# Designing a minibinder against a bacterial hemerythrin-like protein

The target is a bacterial hemerythrin-like domain-containing protein.

Target sequence: MENKKEFDIISLIQNEHSTYLEKHDILKKIIFDLLDKDNPWEDVKEFLSFFNNVLLKHFEDETAVIKLLLDNKDMTNEEADIVNTVIQEHKTIVKCINKLNETGKIYTPLLREIKEDFIAEAHDLIDIITKHANTEDAKFFPLARKLLSKVELDEIRKTIEERRNS

Starting binder: SDDDDEDRKRHIRHLIRILARAQARLAREYAELQRKLAEAKNGGDEDEVEEIEELIDEVQAAQAITQILINELKKALQ

Backbone model:
């Protein structure tokens, strides 16, 4: 049982997924609590902050992995399908986040129609993210580990560190 | 991209439609509250009159916000 350390960047990115999955129930509870609040604006901003400040930056990390795979690796049709699925899921999730941000800008408890739409958009987004994270854990990350060398993993790590320190 | 811009505009139109539904609902509620107010005044129930007047104020505030939001979203469509 050799020391397969979580020093590689794929393990770091995958650990971020565990955090998102644990937040699933908490995020649903925040949405449910919005039904009862007279002045929910701070809760709406906090909910949106997770997607805008945490999740989208996580996707930038995964884009670095995707770019190396696409630029440097010959992939089977099946392997390419896994990567293309992740790319499309990221695009879909970004669109859903943008919709939620737009609805959140006009959110008011005085208009139940907007409240109901925000809640529905938020539930859809949480469900899509959960499914996406499970697909990445099951398929995308194992593929990245299979195809990327230690040198390439180190290049991804440096790219991520440069972005986070700038 | 052009696709992202079209998606955004489609969603803004969706929000305008939701606000239009809210506007129609609020107009119906306002009319119903005005009828109830007249009945309460004829019945001499001062506590009920005060309660209905508070509800009318709330509906009018929501109507004003709805129109402001519709106007802002229409500006975003250009």
């Amino acid at each position: 049982m050799e020391n397969k350390k979580e020093f590689d960047i794929i393990s770091l990115i995958q650990n971020e997924h565990s955090t998102y999955l644990e937040k699933h129930d908490i995020l649903k509870k925040i949405i449910f609590d919005l039904l009862d609040k007279d002045n929910p604006w701070e809760d709406v901003k906090e909910f949106l902050s997770f997607f805008n400040n945490v999740l989208l930056k996580h996707f930038e990390d995964e884009t670095a992995v995707i770019k190396l795979l696409l630029d440097n690796k010959d992939m089977t049709n099946e392997e390419a399908d896994i990567v293309n699925t992740v790319i499309q899921e990221h695009k879909t999730i970004v669109k859903c986040i943008n919709k939620l941000n737009e609805t959140g800008k006009i959110y008011t408890p005085l208009l139940r129609e907007i409240k109901e739409d925000f809640i529905a958009e938020a539930h859809d987004l949480i469900d899509i993210i959960t499914k996406h994270a499970n697909t990445e854990d099951a398929k995308f990350f194992p593929l990245a580990r299979k195809l990327l060398s230690k040198v390439e993993l180190d290049e991804i790590r440096k790219t991520i560190e440069e972005r986070r320190n700038s | 991209s052009d696709d992202d811009d079209e998606d955004r505009k489609r969603h803004i139109r969706h929000l305008i439609r939701i606000l239009a539904r809210a506007q129609a609902r609020l107009a119906r509620e306002y009319a119903e509250l005005q009828r109830k107010l007249a009945e309460a005044k004829n019945g001499g129930d001062e506590d009920e009159v005060e309660e209905i007047e508070e509800l009318i104020d709330e509906v009018q505030a929501a109507q004003a916000i709805t129109q402001i939001l519709i106007n802002e979203l229409k500006k975003a469509l250009q």

All structures and effects described here come from computational predictions of the interface, not from measurements.

## Position 55 and the face of helix 1

Step 1 is L55Y, in binder helix 2, where the leucine has no steady contact with the target. Introducing it leaves predicted affinity about the same, and the starting binder remains the parent sequence. The tyrosine finds no partner either, probably because it lies away from the interface.

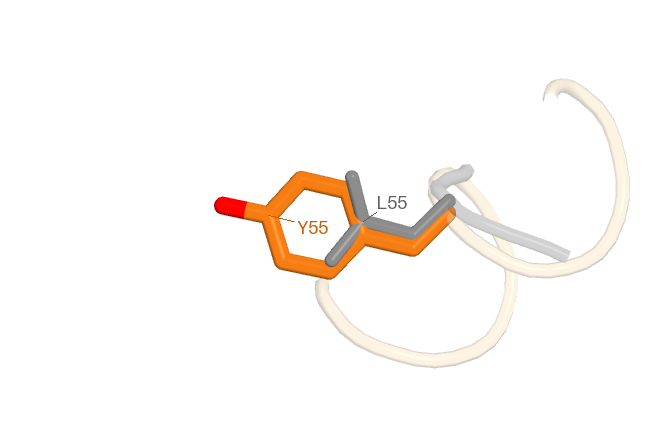
L55Y, with the old side chain gray and the new one orange; target residues, blue in close-ups, are too distant to appear. Dashes in these pictures mark polar contacts in a single prediction; the text goes by what most predictions agree on, which may be fewer bonds.

Step 2 is H11K, in helix 1. The histidine rests against target K99 and E121 and hydrogen-bonds to target T103 and E121. The variant's affinity probably sinks far below that of the parent sequence. The model cannot place it reliably, but a flexible lysine plausibly fails to reproduce the ring's hydrogen-bond geometry.

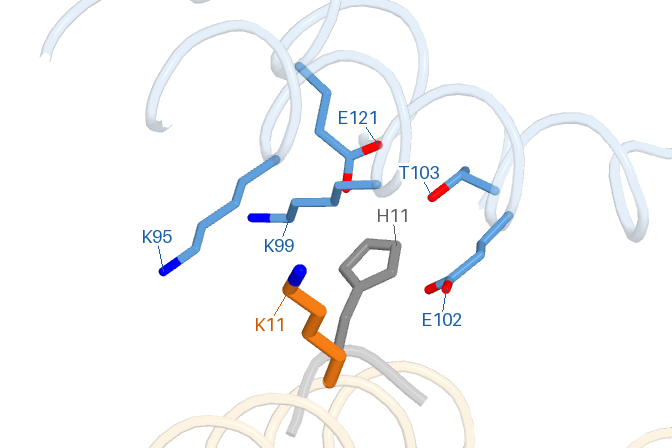
H11K beside target K95, K99, E102, T103 and E121.

Step 3 is I18K, replacing a helix 1 isoleucine that lies against target E113 and D117. According to the model, it likely diminishes binding. The lysine keeps both contacts and forms a salt bridge with D117, while binder D7 stops packing against target K95. The bridge may not repay the cost of confining a long, charged side chain.

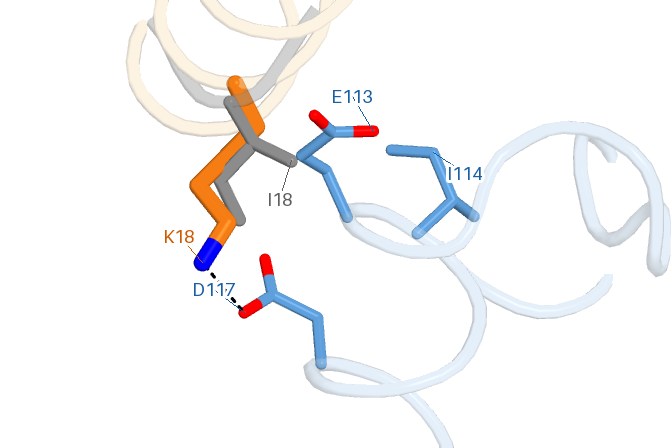
I18K with target E113, I114 and D117.

Step 4 is L26M, further along helix 1, where the leucine only grazes target L111. Introducing it decreases predicted affinity. The methionine actually packs more fully against L111, so the contacts do not explain the loss.

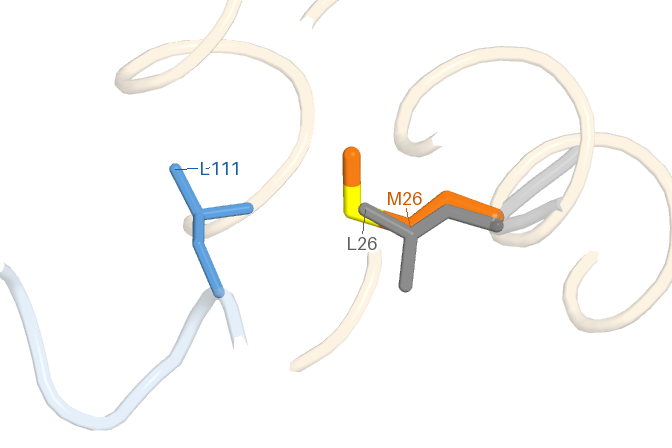
L26M next to target L111.

Step 5 is L15F. This helix 1 leucine nestles against target T103 and I106. The variant's affinity probably falls far below that of the parent sequence. No dependable binding arrangement emerges, suggesting that the site suits leucine's shape and cannot accommodate a rigid ring.

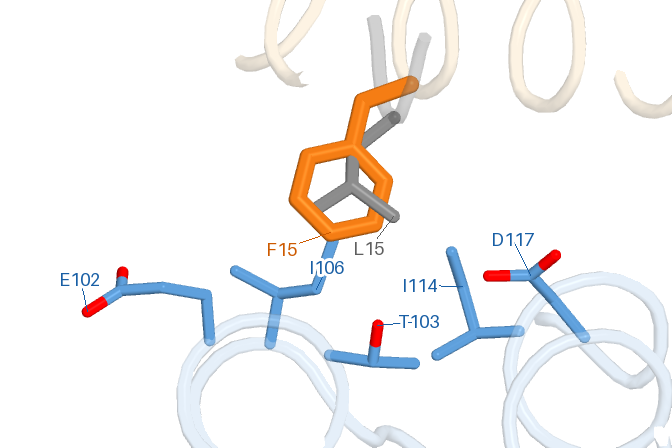
L15F among target E102, T103, I106, I114 and D117.

## Helix 1 along target residues 99 to 121

Step 6 is H11S, again replacing the histidine that hydrogen-bonds to target T103 and E121. From what the model says, it likely weakens binding. The serine touches target K99 and E102 but makes neither hydrogen bond, presumably for lack of reach. None of the replacements so far is kept.

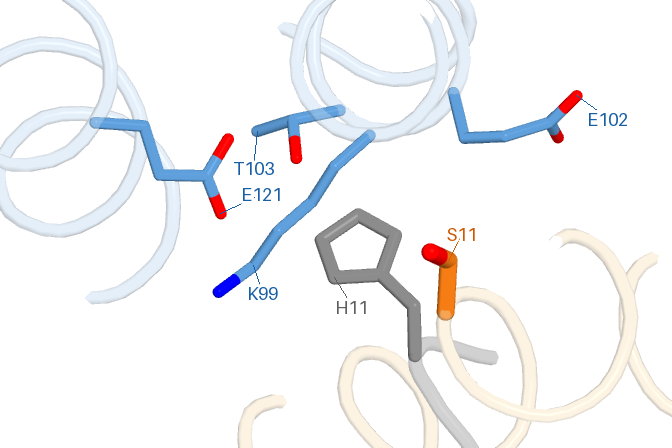
H11S with target K99, E102, T103 and E121.

Step 7 is I18S, at the isoleucine lying against target E113 and D117. Introducing it increases predicted affinity, and it joins the parent sequence. The serine gives up the packing and hydrogen-bonds to D117. A small hydroxyl group seems to suit this acidic surface better than either a hydrophobic branch or a long lysine.

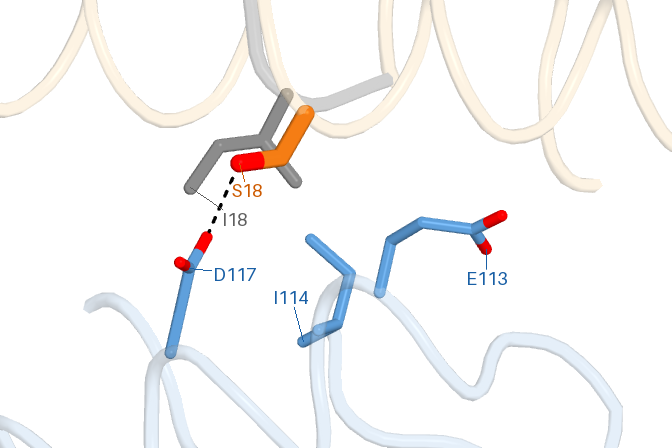
I18S with target E113, I114 and D117.

Step 8 is L19A, shortening the neighbouring leucine, which packs against target I114. The variant's affinity probably drops below that of the parent sequence, so L19 stays. Alanine hardly reaches I114, and although binder T66 gains contact with target L111, that apparently does not make up for the lost hydrophobic packing.

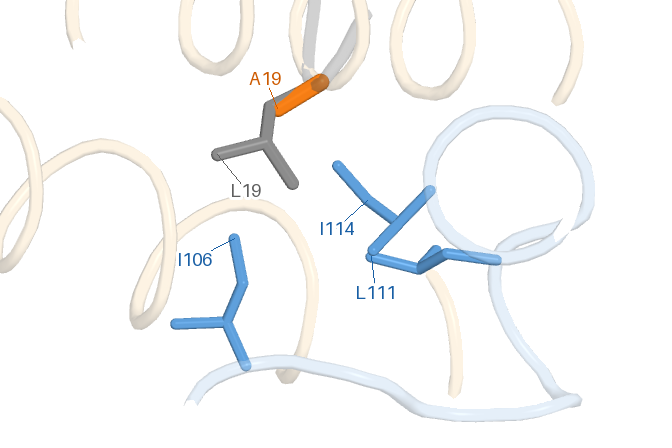
L19A near target I106, L111 and I114.

Step 9 is H11W. In the current parent sequence, the histidine rests on target K99 and E121 and hydrogen-bonds to target E102, T103 and E121. The model suggests that the replacement greatly diminishes binding, and it is dropped. Tryptophan packs against K99, E102 and E121 and hydrogen-bonds to T103 and the K99 backbone, but bonds to neither glutamate. Like lysine and serine, it seems unable to match histidine's combination of size and polar geometry.

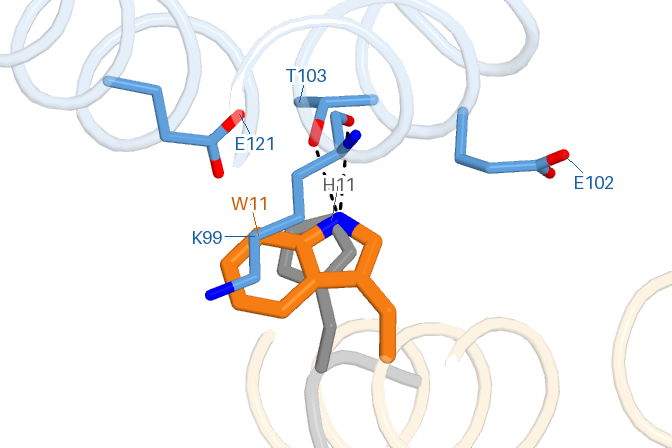
H11W beside target K99, E102, T103 and E121.

Step 10 is R25K, in helix 1. The arginine forms a salt bridge with target E113 and lies against target R112, despite their like charges. Introducing lysine sharply decreases predicted affinity, so R25 is retained. The lysine makes only glancing contact with E113. Positive charge alone appears insufficient without arginine's reach and broad, flat guanidinium group.

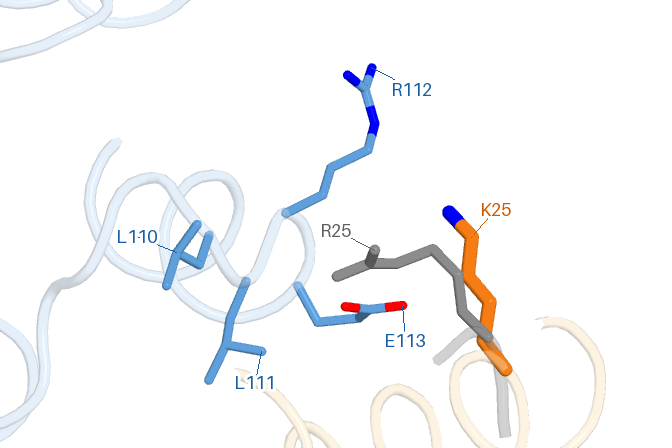
R25K with target L110, L111, R112 and E113.

## The rim and centre of the interface

Step 11 is A62G, in helix 2, where the alanine brushes the target's loop residues L110 and L111. The variant's affinity probably stays level with that of the parent sequence, which is left as it is. Glycine still brushes L110, and the missing methyl group seems to contribute little.

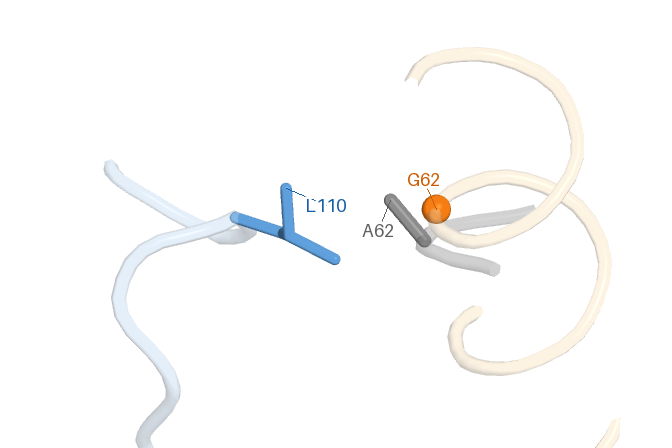
A62G next to target L110.

Step 12 is D4Q, near the start of helix 1, where the aspartate is only just in touch with target K95. By the model's account, it likely has little effect on binding, and it is not carried forward. Glutamine has no steady partner, so the original contact is probably dispensable.

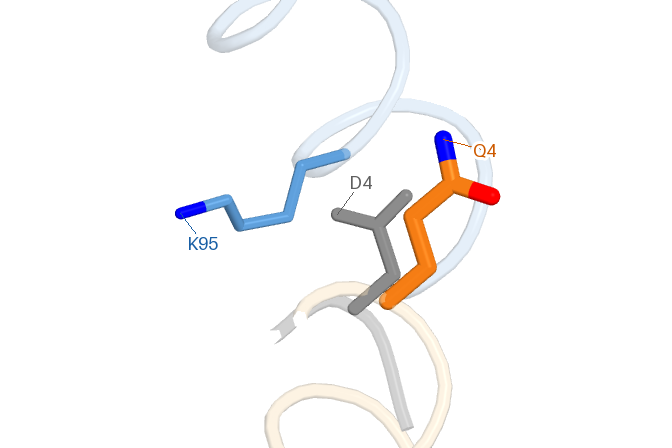
D4Q near target K95.

Step 13 is L15A. The leucine now packs against target D117 as well as T103 and I106. Introducing alanine greatly decreases predicted affinity, and L15 stays. As with phenylalanine, the model finds no trustworthy placement. Losses with both a larger and a smaller side chain suggest a closely fitted site.

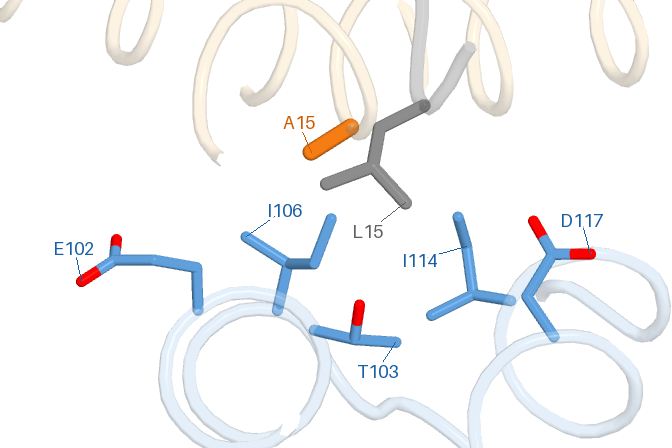
L15A among target E102, T103, I106, I114 and D117.

Step 14 is I65K, in helix 2. In the parent sequence, this isoleucine only skims target L110 and L111. The variant's affinity probably rises above that of the parent sequence, and the replacement is kept alongside I18S. The lysine packs against target T108, in the same loop. It makes no salt bridge, so the gain may come from a longer side chain reaching the loop while its charged tip stays in water.

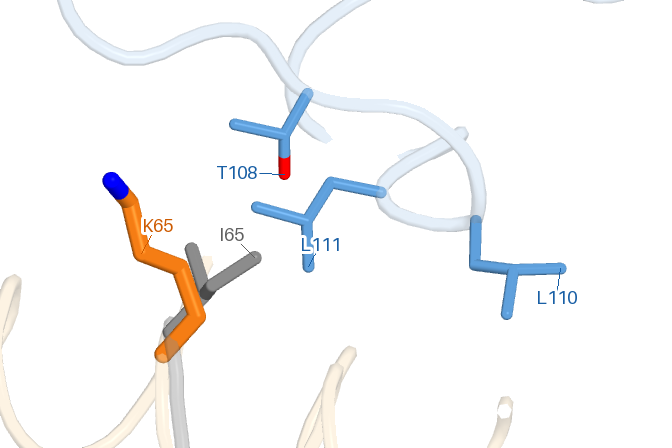
I65K with target T108, L110 and L111.

Step 15 tries R25K in this updated parent sequence. Here the arginine hydrogen-bonds to the backbone of target L110, besides contacting target R112 and E113 as before. From what the model says, the replacement likely weakens binding severely, and it is again discarded. Lysine scarcely meets E113. Binder L15 gains contact with target D117, but binder A22 loses target E113 and binder A62 loses target L110, suggesting that the arginine also helps seat both helices.

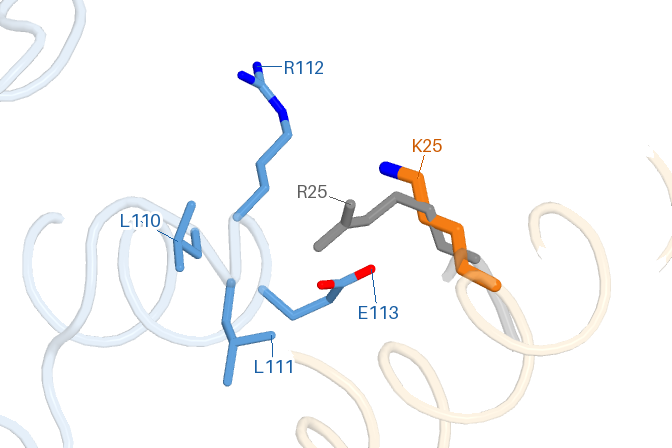
R25K with target L110, L111, R112 and E113.

Step 16 is A22K, replacing a helix 1 alanine that sits against target E113. Introducing it sharply decreases predicted affinity, so A22 stays. The model cannot settle on a bound arrangement. Although the opposite charges look attractive, there is probably too little room for lysine where the helix approaches the target so closely.

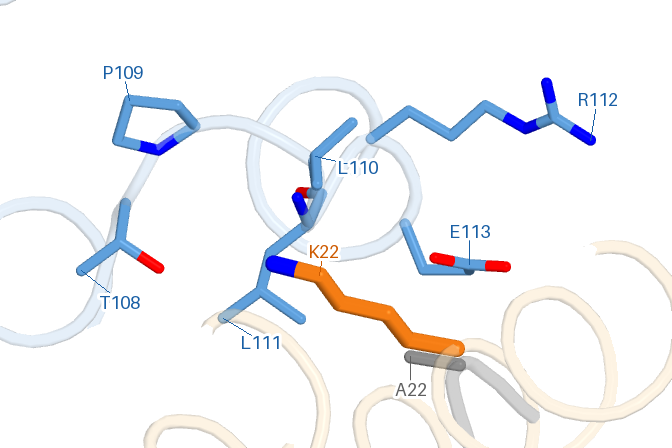
A22K laid onto the pose of the parent sequence, with target residues T108 through E113.

Step 17 is E29A, in helix 1, where the glutamate lightly touches target R112. The variant's affinity probably sinks below that of the parent sequence, and E29 stays. Alanine has no steady target contact. The glutamate may help offset the neighbouring positive charges of target R112 and binder R25.

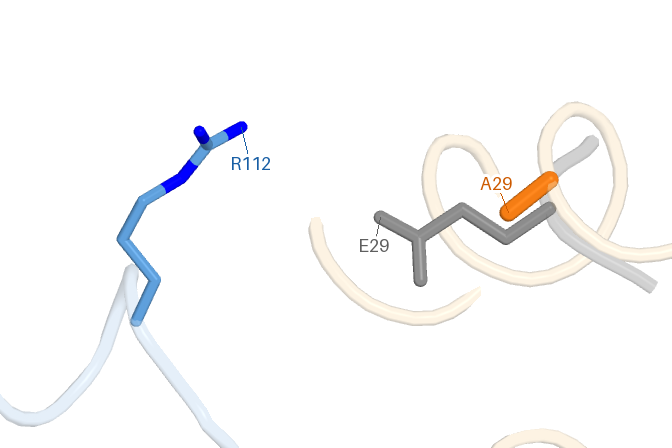
E29A near target R112.

## What the target wants from a binder

The best design carries I18S and I65K. It has a confidently modelled interface and is predicted to bind better than the starting binder.

Final binder: SDDDDEDRKRHIRHLIRSLARAQARLAREYAELQRKLAEAKNGGDEDEVEEIEELIDEVQAAQAKTQILINELKKALQ

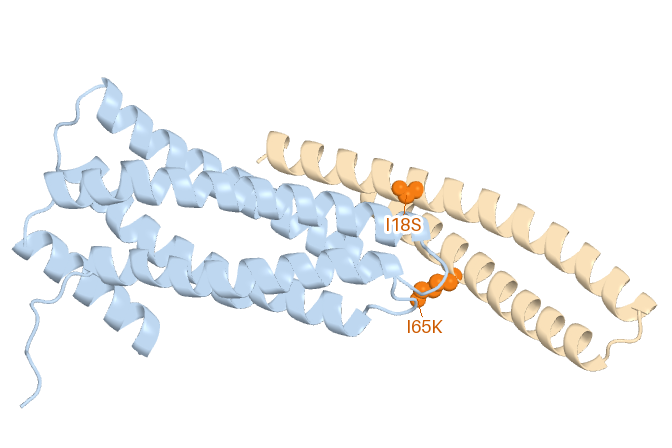
The final complex, with the target pale blue, the binder pale orange and the side chains that differ from the start as orange spheres.

The predictions favor an interface carried mainly by binder helix 1. They call for histidine at position 11, hydrogen-bonding to target E102, T103 and E121, and arginine at 25, engaging target R112, E113 and the L110 backbone. Between these, they favor leucine at 15 against target T103 and I106, leucine at 19 against target I114, and a small alanine at 22. Serine at 18 is preferred for its hydrogen bond to target D117, and lysine at 65 for reaching target T108. Binder L26 and E29 are worth retaining despite their light contacts.

Binder positions 4, 55 and 62 tolerate the replacements tried. Binder D7, R8, H14 and L69 also contact the target, at K95, E102, D117 and I106 respectively, but their importance is untested.

The predictions argue against resizing position 15, shortening position 19, or putting lysine at 11, 18, 22 or 25 simply because acidic target residues are nearby. On this surface, a side chain's size and hydrogen-bond geometry appear to matter more than opposite charge alone.